User: An isoleucine on one strand of my target is ringed by residues from a nanobody's CDR1 and CDR3 loops. The target is a LytTR family transcriptional regulator DNA-binding domain-containing protein from a Bacteroidota bacterium, possibly just one domain of it.

Target: MAVPLTFRKNGFPYIRDGEDVLYAMAKDQNAILQFENGDQEMFGYRLNKFHQLVYLSNLFRRVHRSYLVKLCKVVNCKWLKAILANGEIIPLSRKGYKIVKKYLAMQKKQAALQDSSAS

Starting nanobody: EVQLQASGGGFVQPGGSLRLSCAASGYTLSRYVVGWFRQAPGKEREFVSAISLPVLGDTYYADSVKGRFTISRDNSKNTVYLQMNSLRAEDTATYYCAPLRPNRPVNSLDAVDYWGQGTQVTVSS

Co-folded model of the target and the binder:
Amino acid sequence: MAVPLTFRKNGFPYIRDGEDVLYAMAKDQNAILQFENGDQEMFGYRLNKFHQLVYLSNLFRRVHRSYLVKLCKVVNCKWLKAILANGEIIPLSRKGYKIVKKYLAMQKKQAALQDSSAS
Amino acid sequence: EVQLQASGGGFVQPGGSLRLSCAASGYTLSRYVVGWFRQAPGKEREFVSAISLPVLGDTYYADSVKGRFTISRDNSKNTVYLQMNSLRAEDTATYYCAPLRPNRPVNSLDAVDYWGQGTQVTVSS
């Protein structure tokens, strides 16, 4: 289900889909949204409000006190950092690191089962 | 398949006021950006106003209606309203409401999948 968000650019309002966000990061009392297509938007509200809006999609996880990430776009992690599909690197809290490691381990297990299964 | 119904149109004198309602069956309007559009006889449909998700609360207006029209929503009634004040003859049109698709400008006609039935507003002296 799309999560429509409105932004103003050059005085002209535009609708984006919150499910196209790659990650969101806290900045002061606002959130900056990094989209998968490379665009970046100032959300104008706190990170928790963005999380609230995308919560039902179940695509995002809070992995650091300042970062929310689309989990399926994390490709690797080490040293409390996540490497994203677009090559960007974001920090992880200790809890976030465990979440990401568990996710990546499950993805590797799923891939291995698909290779060995002849269903 | 979701149906959206505009209502509340009527005949009004110049300078008068009217409130249009946009109600849905089959889905929750609070999950959508909702837009109002209008079409006068012999003219193309044009954007009038839009309202973002309730948590955000942003509103948008065409230049021709700024200061005269106010869009709002009441989530308890699953309804969006368009309060039209200081009406002019050029506001005469069929008015439509619709949820807007993302990845488009708010005023884009192609953001609307289905126009539905409109409601007629006639401003005449």

How do they meet?

Model: That isoleucine is Ile15, numbering each chain sequentially rather than by an antibody scheme. CDR3 makes backbone hydrogen bonds along its strand, while CDR2 reaches target Pro4, Phe43, Tyr45, Lys49 and Leu53. All structures and binding effects here are computed, not measured.

User: What does Leu100→Thr do in the binder's CDR3?

Model: Leu100 rests against target Ile15. The mutant is predicted to bind more weakly, so the starting design remains the baseline. No reliable pose emerges, but threonine is probably too short and polar to cover the isoleucine.

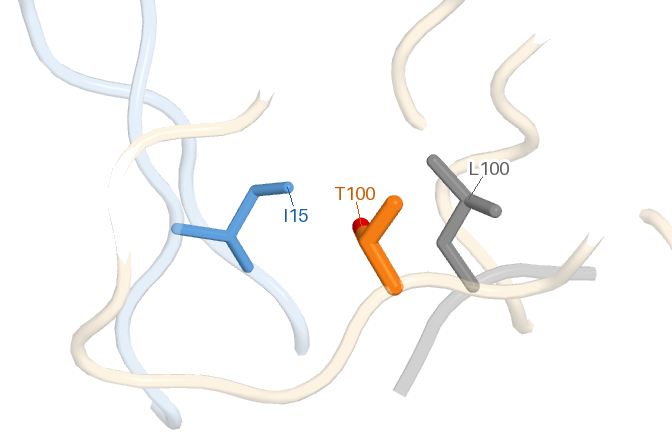
Leu100→Thr beside target Ile15, with the old side chain gray, the new one orange and the target blue. Only one of the repeated predictions is pictured each time, with dashes for its possible hydrogen bonds; the text goes by what most predictions agree on, which may be fewer bonds.

User: And Pro102→Val?

Model: Pro102, in CDR3, touches target Ala2, Ile15, Arg16 and Asp17. This mutation is predicted to stabilize the complex and enters the baseline. Valine keeps those neighbours and adds target Pro4, suggesting that its branched, nonpolar side chain fills the space more fully.

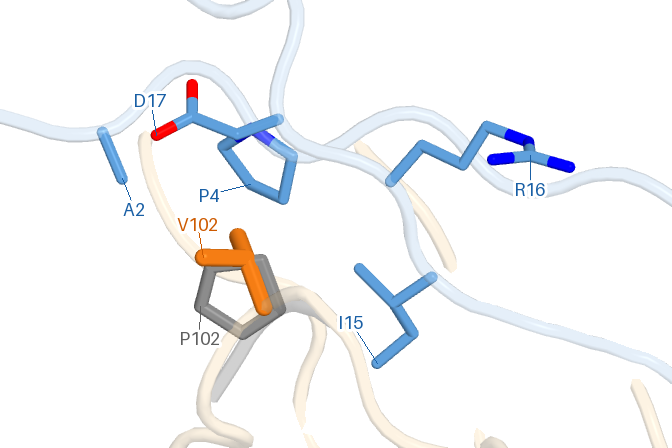
Pro102→Val among target Ala2, Pro4, Ile15, Arg16 and Asp17.

User: What about Arg104→Ser?

Model: Arg104 of CDR3 shares a backbone hydrogen bond with target Ile15. The mutant is inferior by the score and is dropped. Serine makes no steady contact and the pose shifts, parting binder Val33 from target Pro4, binder Val55 from target Leu53, and binder Leu56 from target Phe43. Serine could make the same backbone bond, so the contacts don't explain the shift.

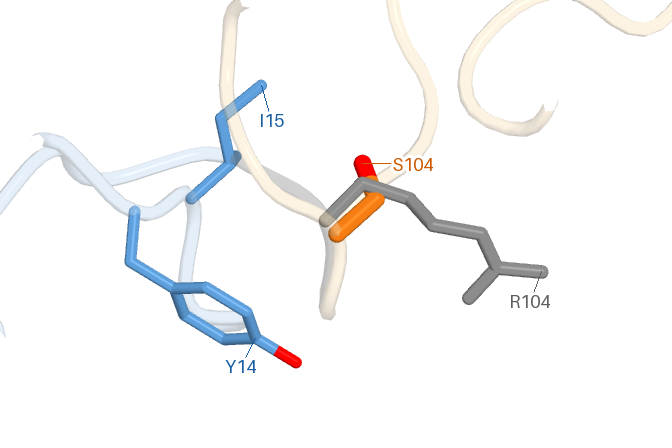
Arg104→Ser near target Tyr14 and Ile15.

User: How does Tyr32→Leu + Val33→Arg + Val55→Ala fare?

Model: In CDR1, Tyr32 grazes target Met1 and Pro4, and Val33 sits against target Pro4 and Ile15. In CDR2, Val55 meets Lys49 and Leu53 on a target helix. Predicted binding is far weaker, and the baseline stands. There is no dependable pose to inspect. A long, charged arginine may fit poorly between nonpolar residues, and alanine may cover less of the helix, but no single mutation can be blamed.

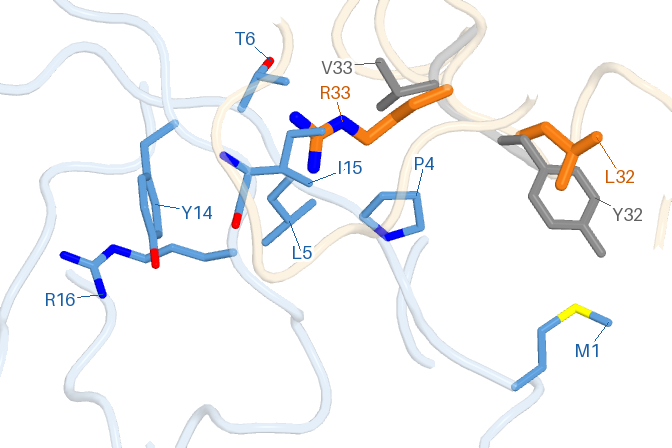
Tyr32→Leu + Val33→Arg, with target residues including Met1, Pro4, Thr6 and Ile15.

User: And Asp58→Ala + Arg104→Ser + Pro105→Ser?

Model: Asp58 of CDR2 only brushes target Thr6. In CDR3, Arg104 has its backbone bond to target Ile15, and Pro105 leans on target Tyr14. Together the mutations are predicted to destabilize the complex greatly, and none is kept. The binder's placement becomes uncertain. Neighbouring serines might loosen CDR3, though that cannot be separated from the loss of the aspartate.

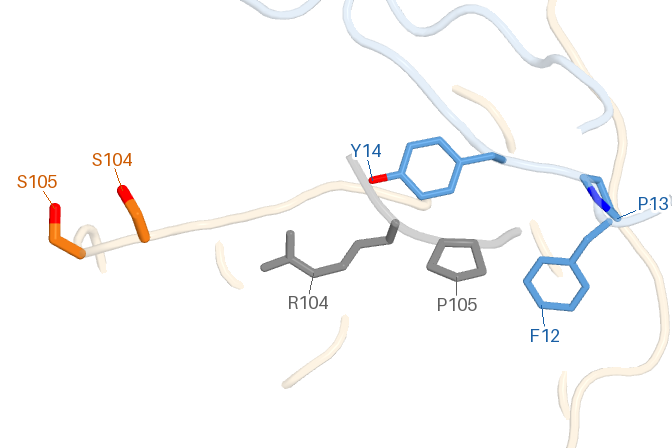
Arg104→Ser + Pro105→Ser alongside target Phe12, Pro13 and Tyr14.

User: What happens with Val33→Pro?

Model: Val33 is CDR1's contact with target Pro4 and Ile15. By the score this mutant is far inferior, so valine stays. No trustworthy pose is found. Proline is nonpolar too, but it lacks a backbone NH and restricts the chain's shape, which may distort the base of the loop.

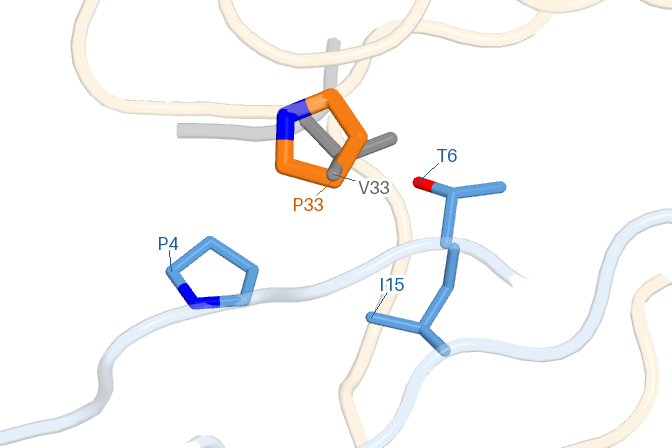
Val33→Pro facing target Pro4, Thr6 and Ile15.

User: What about the binder's Leu53→Tyr?

Model: This CDR2 leucine lies against target Pro4. The mutant is predicted to bind much more weakly and is set aside. Without a credible pose, either the rigid ring or its hydroxyl could be responsible.

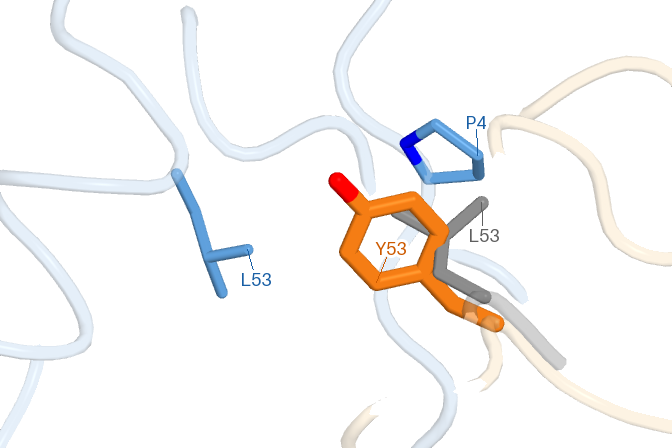
Binder Leu53→Tyr near target Pro4 and the target's own Leu53.

User: And Leu53→Phe at the same position?

Model: It replaces the same contact with target Pro4. Strong destabilization is predicted, and leucine remains. The pose is again unresolved. Since phenylalanine has no hydroxyl, the likelier problem for both mutants is a broad, flat ring where a smaller branched chain fits.

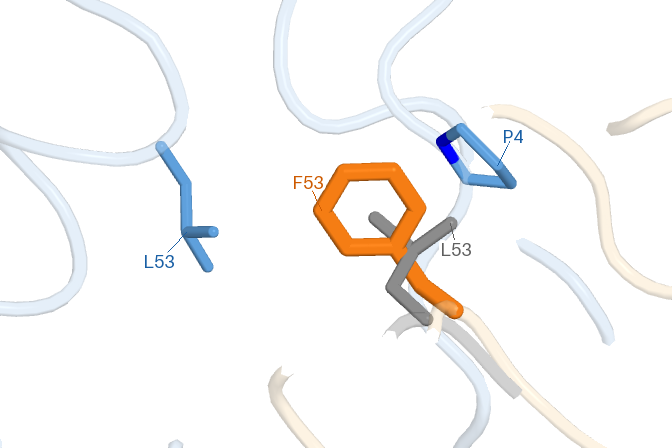
Binder Leu53→Phe near target Pro4 and Leu53.

User: What does Arg101→Tyr do?

Model: Arg101, in CDR3, makes only glancing contact with target Ile15. The mutant is far inferior by the score, leaving the baseline unchanged. It has no convincing pose, and so slight a contact doesn't explain the loss. Arginine may help hold the loop in shape.

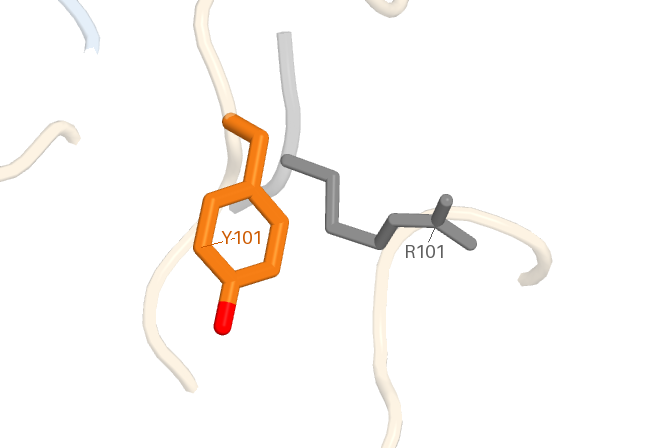
Arg101→Tyr, with no target residue close enough to be drawn.

User: How about Arg104→Ser + Pro105→Arg + Val106→Leu?

Model: Along CDR3, Arg104 bonds to the backbone of target Ile15, and Pro105 touches target Tyr14. Val106 bonds to the backbone of target Pro13 and nestles against both Pro13 and Ile15. This mutant is predicted to bind more tightly and becomes the baseline.

Ser104 and Leu106 preserve their predecessors' contacts, and Arg105 lies against target Phe12 instead of Tyr14. Binder Asn103 loses its hydrogen bond to target Tyr14. The larger leucine may fill the nonpolar patch better, or replacing proline may let the loop settle differently. Arg104→Ser alone is unfavorable, so its effect seems to depend on its neighbours, neither of which can be credited individually.

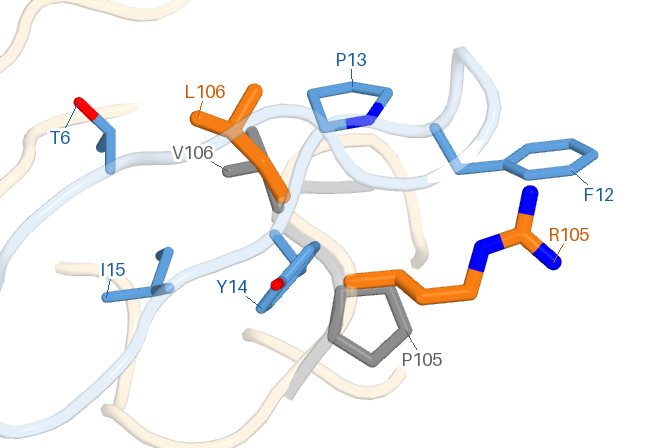
Pro105→Arg + Val106→Leu with target Thr6, Phe12, Pro13, Tyr14 and Ile15.

User: What about Leu100→Tyr?

Model: Leu100 covers part of target Ile15. Predicted binding is essentially unchanged, and the baseline keeps leucine. Tyrosine also contacts Ile15, while binder Asp58 gains a hydrogen bond to target Tyr45 and binder Leu106 reaches target Tyr14. Taken with the threonine mutant, this suggests that the position needs enough nonpolar surface, whether aliphatic or aromatic.

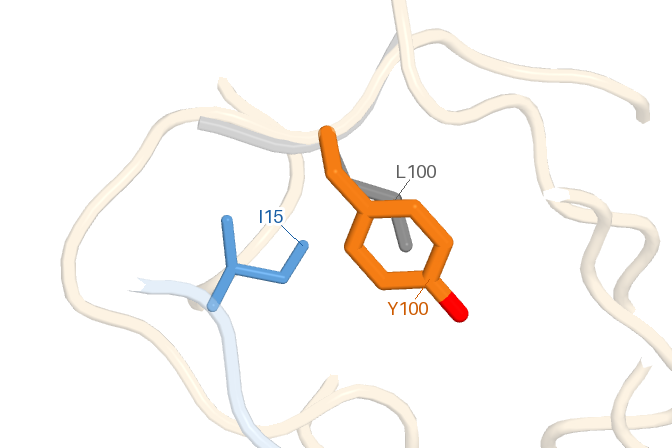
Leu100→Tyr beside target Ile15.

User: And Val102→Glu?

Model: Val102 sits among target Ala2, Pro4, Ile15, Arg16 and Asp17. The mutation is predicted to destabilize the complex severely, so valine is retained. No pose is reliable. Although target Arg16 is nearby, glutamate would probably bury a charge against nonpolar residues and close to the like charge of target Asp17.

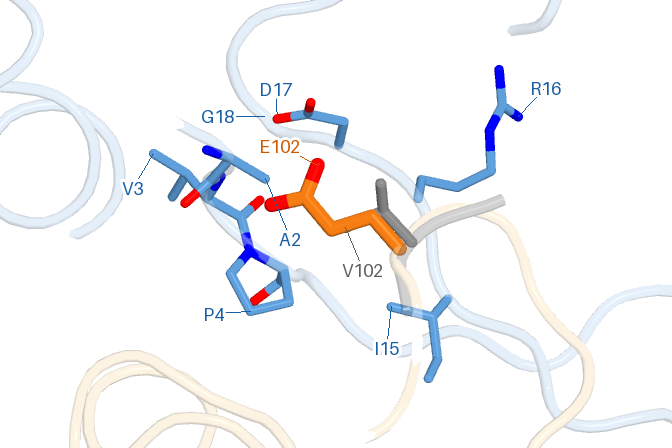
Val102→Glu with target residues including Ala2, Pro4, Ile15, Arg16 and Asp17.

User: What does Ser104→Ala do?

Model: Ser104 holds target Ile15 through a backbone hydrogen bond. The two designs are about level by the score, and serine stays. Alanine makes the same bond, and binder Asp58 gains one to target Tyr45. In this version of the loop, the serine hydroxyl appears dispensable.

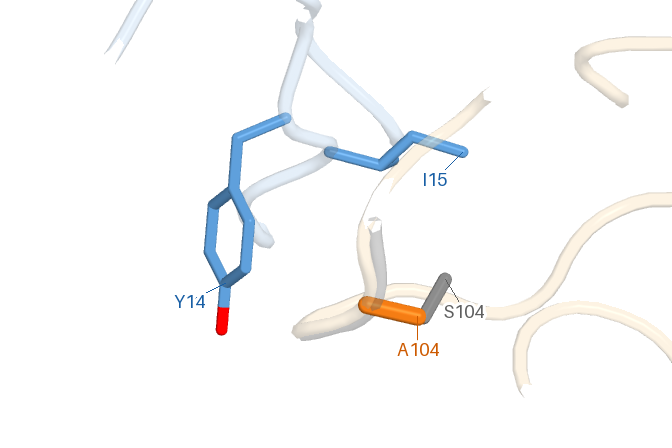
Ser104→Ala near target Tyr14 and Ile15.

User: How does Asn107→Leu fare?

Model: Asn107 of CDR3 just skims target Pro13. Weaker binding is predicted, so the mutation is not carried forward. Leucine does settle against Pro13, and that added contact leaves the result unexplained. A polar residue may suit the loop better here.

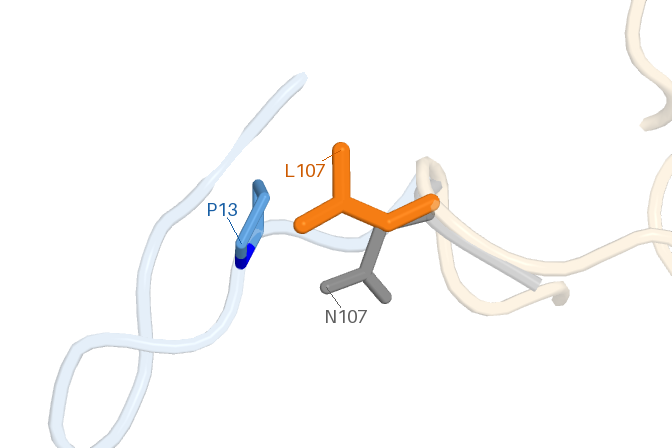
Asn107→Leu next to target Pro13.

User: What about Val33→Ile?

Model: In the current baseline, Val33 touches target Pro4, Thr6 and Ile15. The mutant is superior by the score and takes over as baseline. Isoleucine keeps Pro4 and Ile15 but not Thr6. Elsewhere, binder Val55 gains target Gln52, and binder Leu56 loses its backbone hydrogen bond to target Tyr45. The extra carbon plausibly improves the nonpolar fit while preserving valine's branching and backbone NH, which proline lacks.

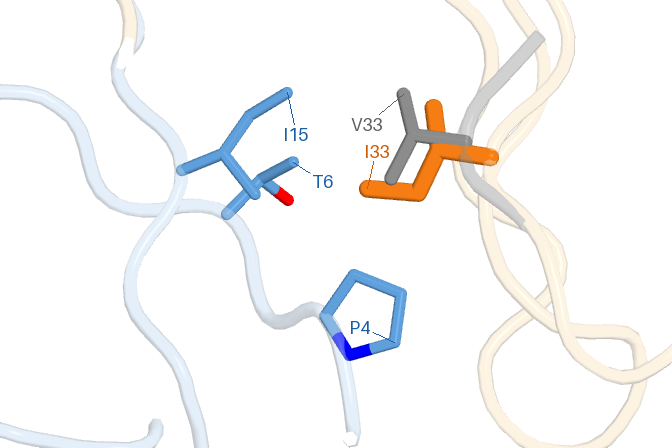
Val33→Ile facing target Pro4, Thr6 and Ile15.

User: Which design is best overall?

Model: The one carrying Val33→Ile + Pro102→Val + Arg104→Ser + Pro105→Arg + Val106→Leu. It is predicted to bind far more tightly than the start, though confidence in its modelled interface is only moderate.

Final nanobody: EVQLQASGGGFVQPGGSLRLSCAASGYTLSRYIVGWFRQAPGKEREFVSAISLPVLGDTYYADSVKGRFTISRDNSKNTVYLQMNSLRAEDTATYYCAPLRVNSRLNSLDAVDYWGQGTQVTVSS

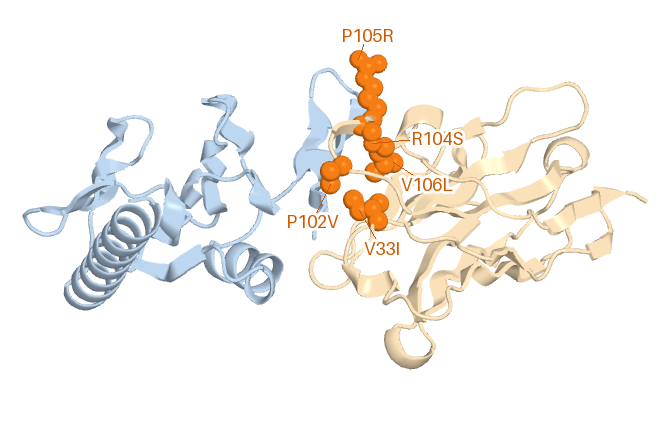
The whole final complex, with the target pale blue, the binder pale orange and the side chains that differ from the start as orange spheres.

User: What does this target want from a binder?

Model: The predictions favor nonpolar cover for target Pro4, Pro13 and Ile15. On the binder, that means isoleucine at 33, valine at 102, leucine at 53, and leucine or tyrosine at 100. Leu106 is favored in combination with Ser104 and Arg105.

They also favor a CDR3 that pairs with the target strand through the backbones of binder residues 103, 104 and 106, with serine or alanine serving equally at 104 in the final loop. Binder Val55 and Leu56 cover a second patch around target Phe43, Tyr45 and the helix bearing Leu53, although no mutant isolates their contribution.

The changes to avoid in the binder are aromatic rings at 53, proline at 33, negative charge at 102 and a small polar residue at 100. Arginine at 33 is suspect too, but appears only in combination. The predictions also favor keeping Arg101 over tyrosine and Asn107 over leucine, so a residue that scarcely meets the target is not necessarily free to change.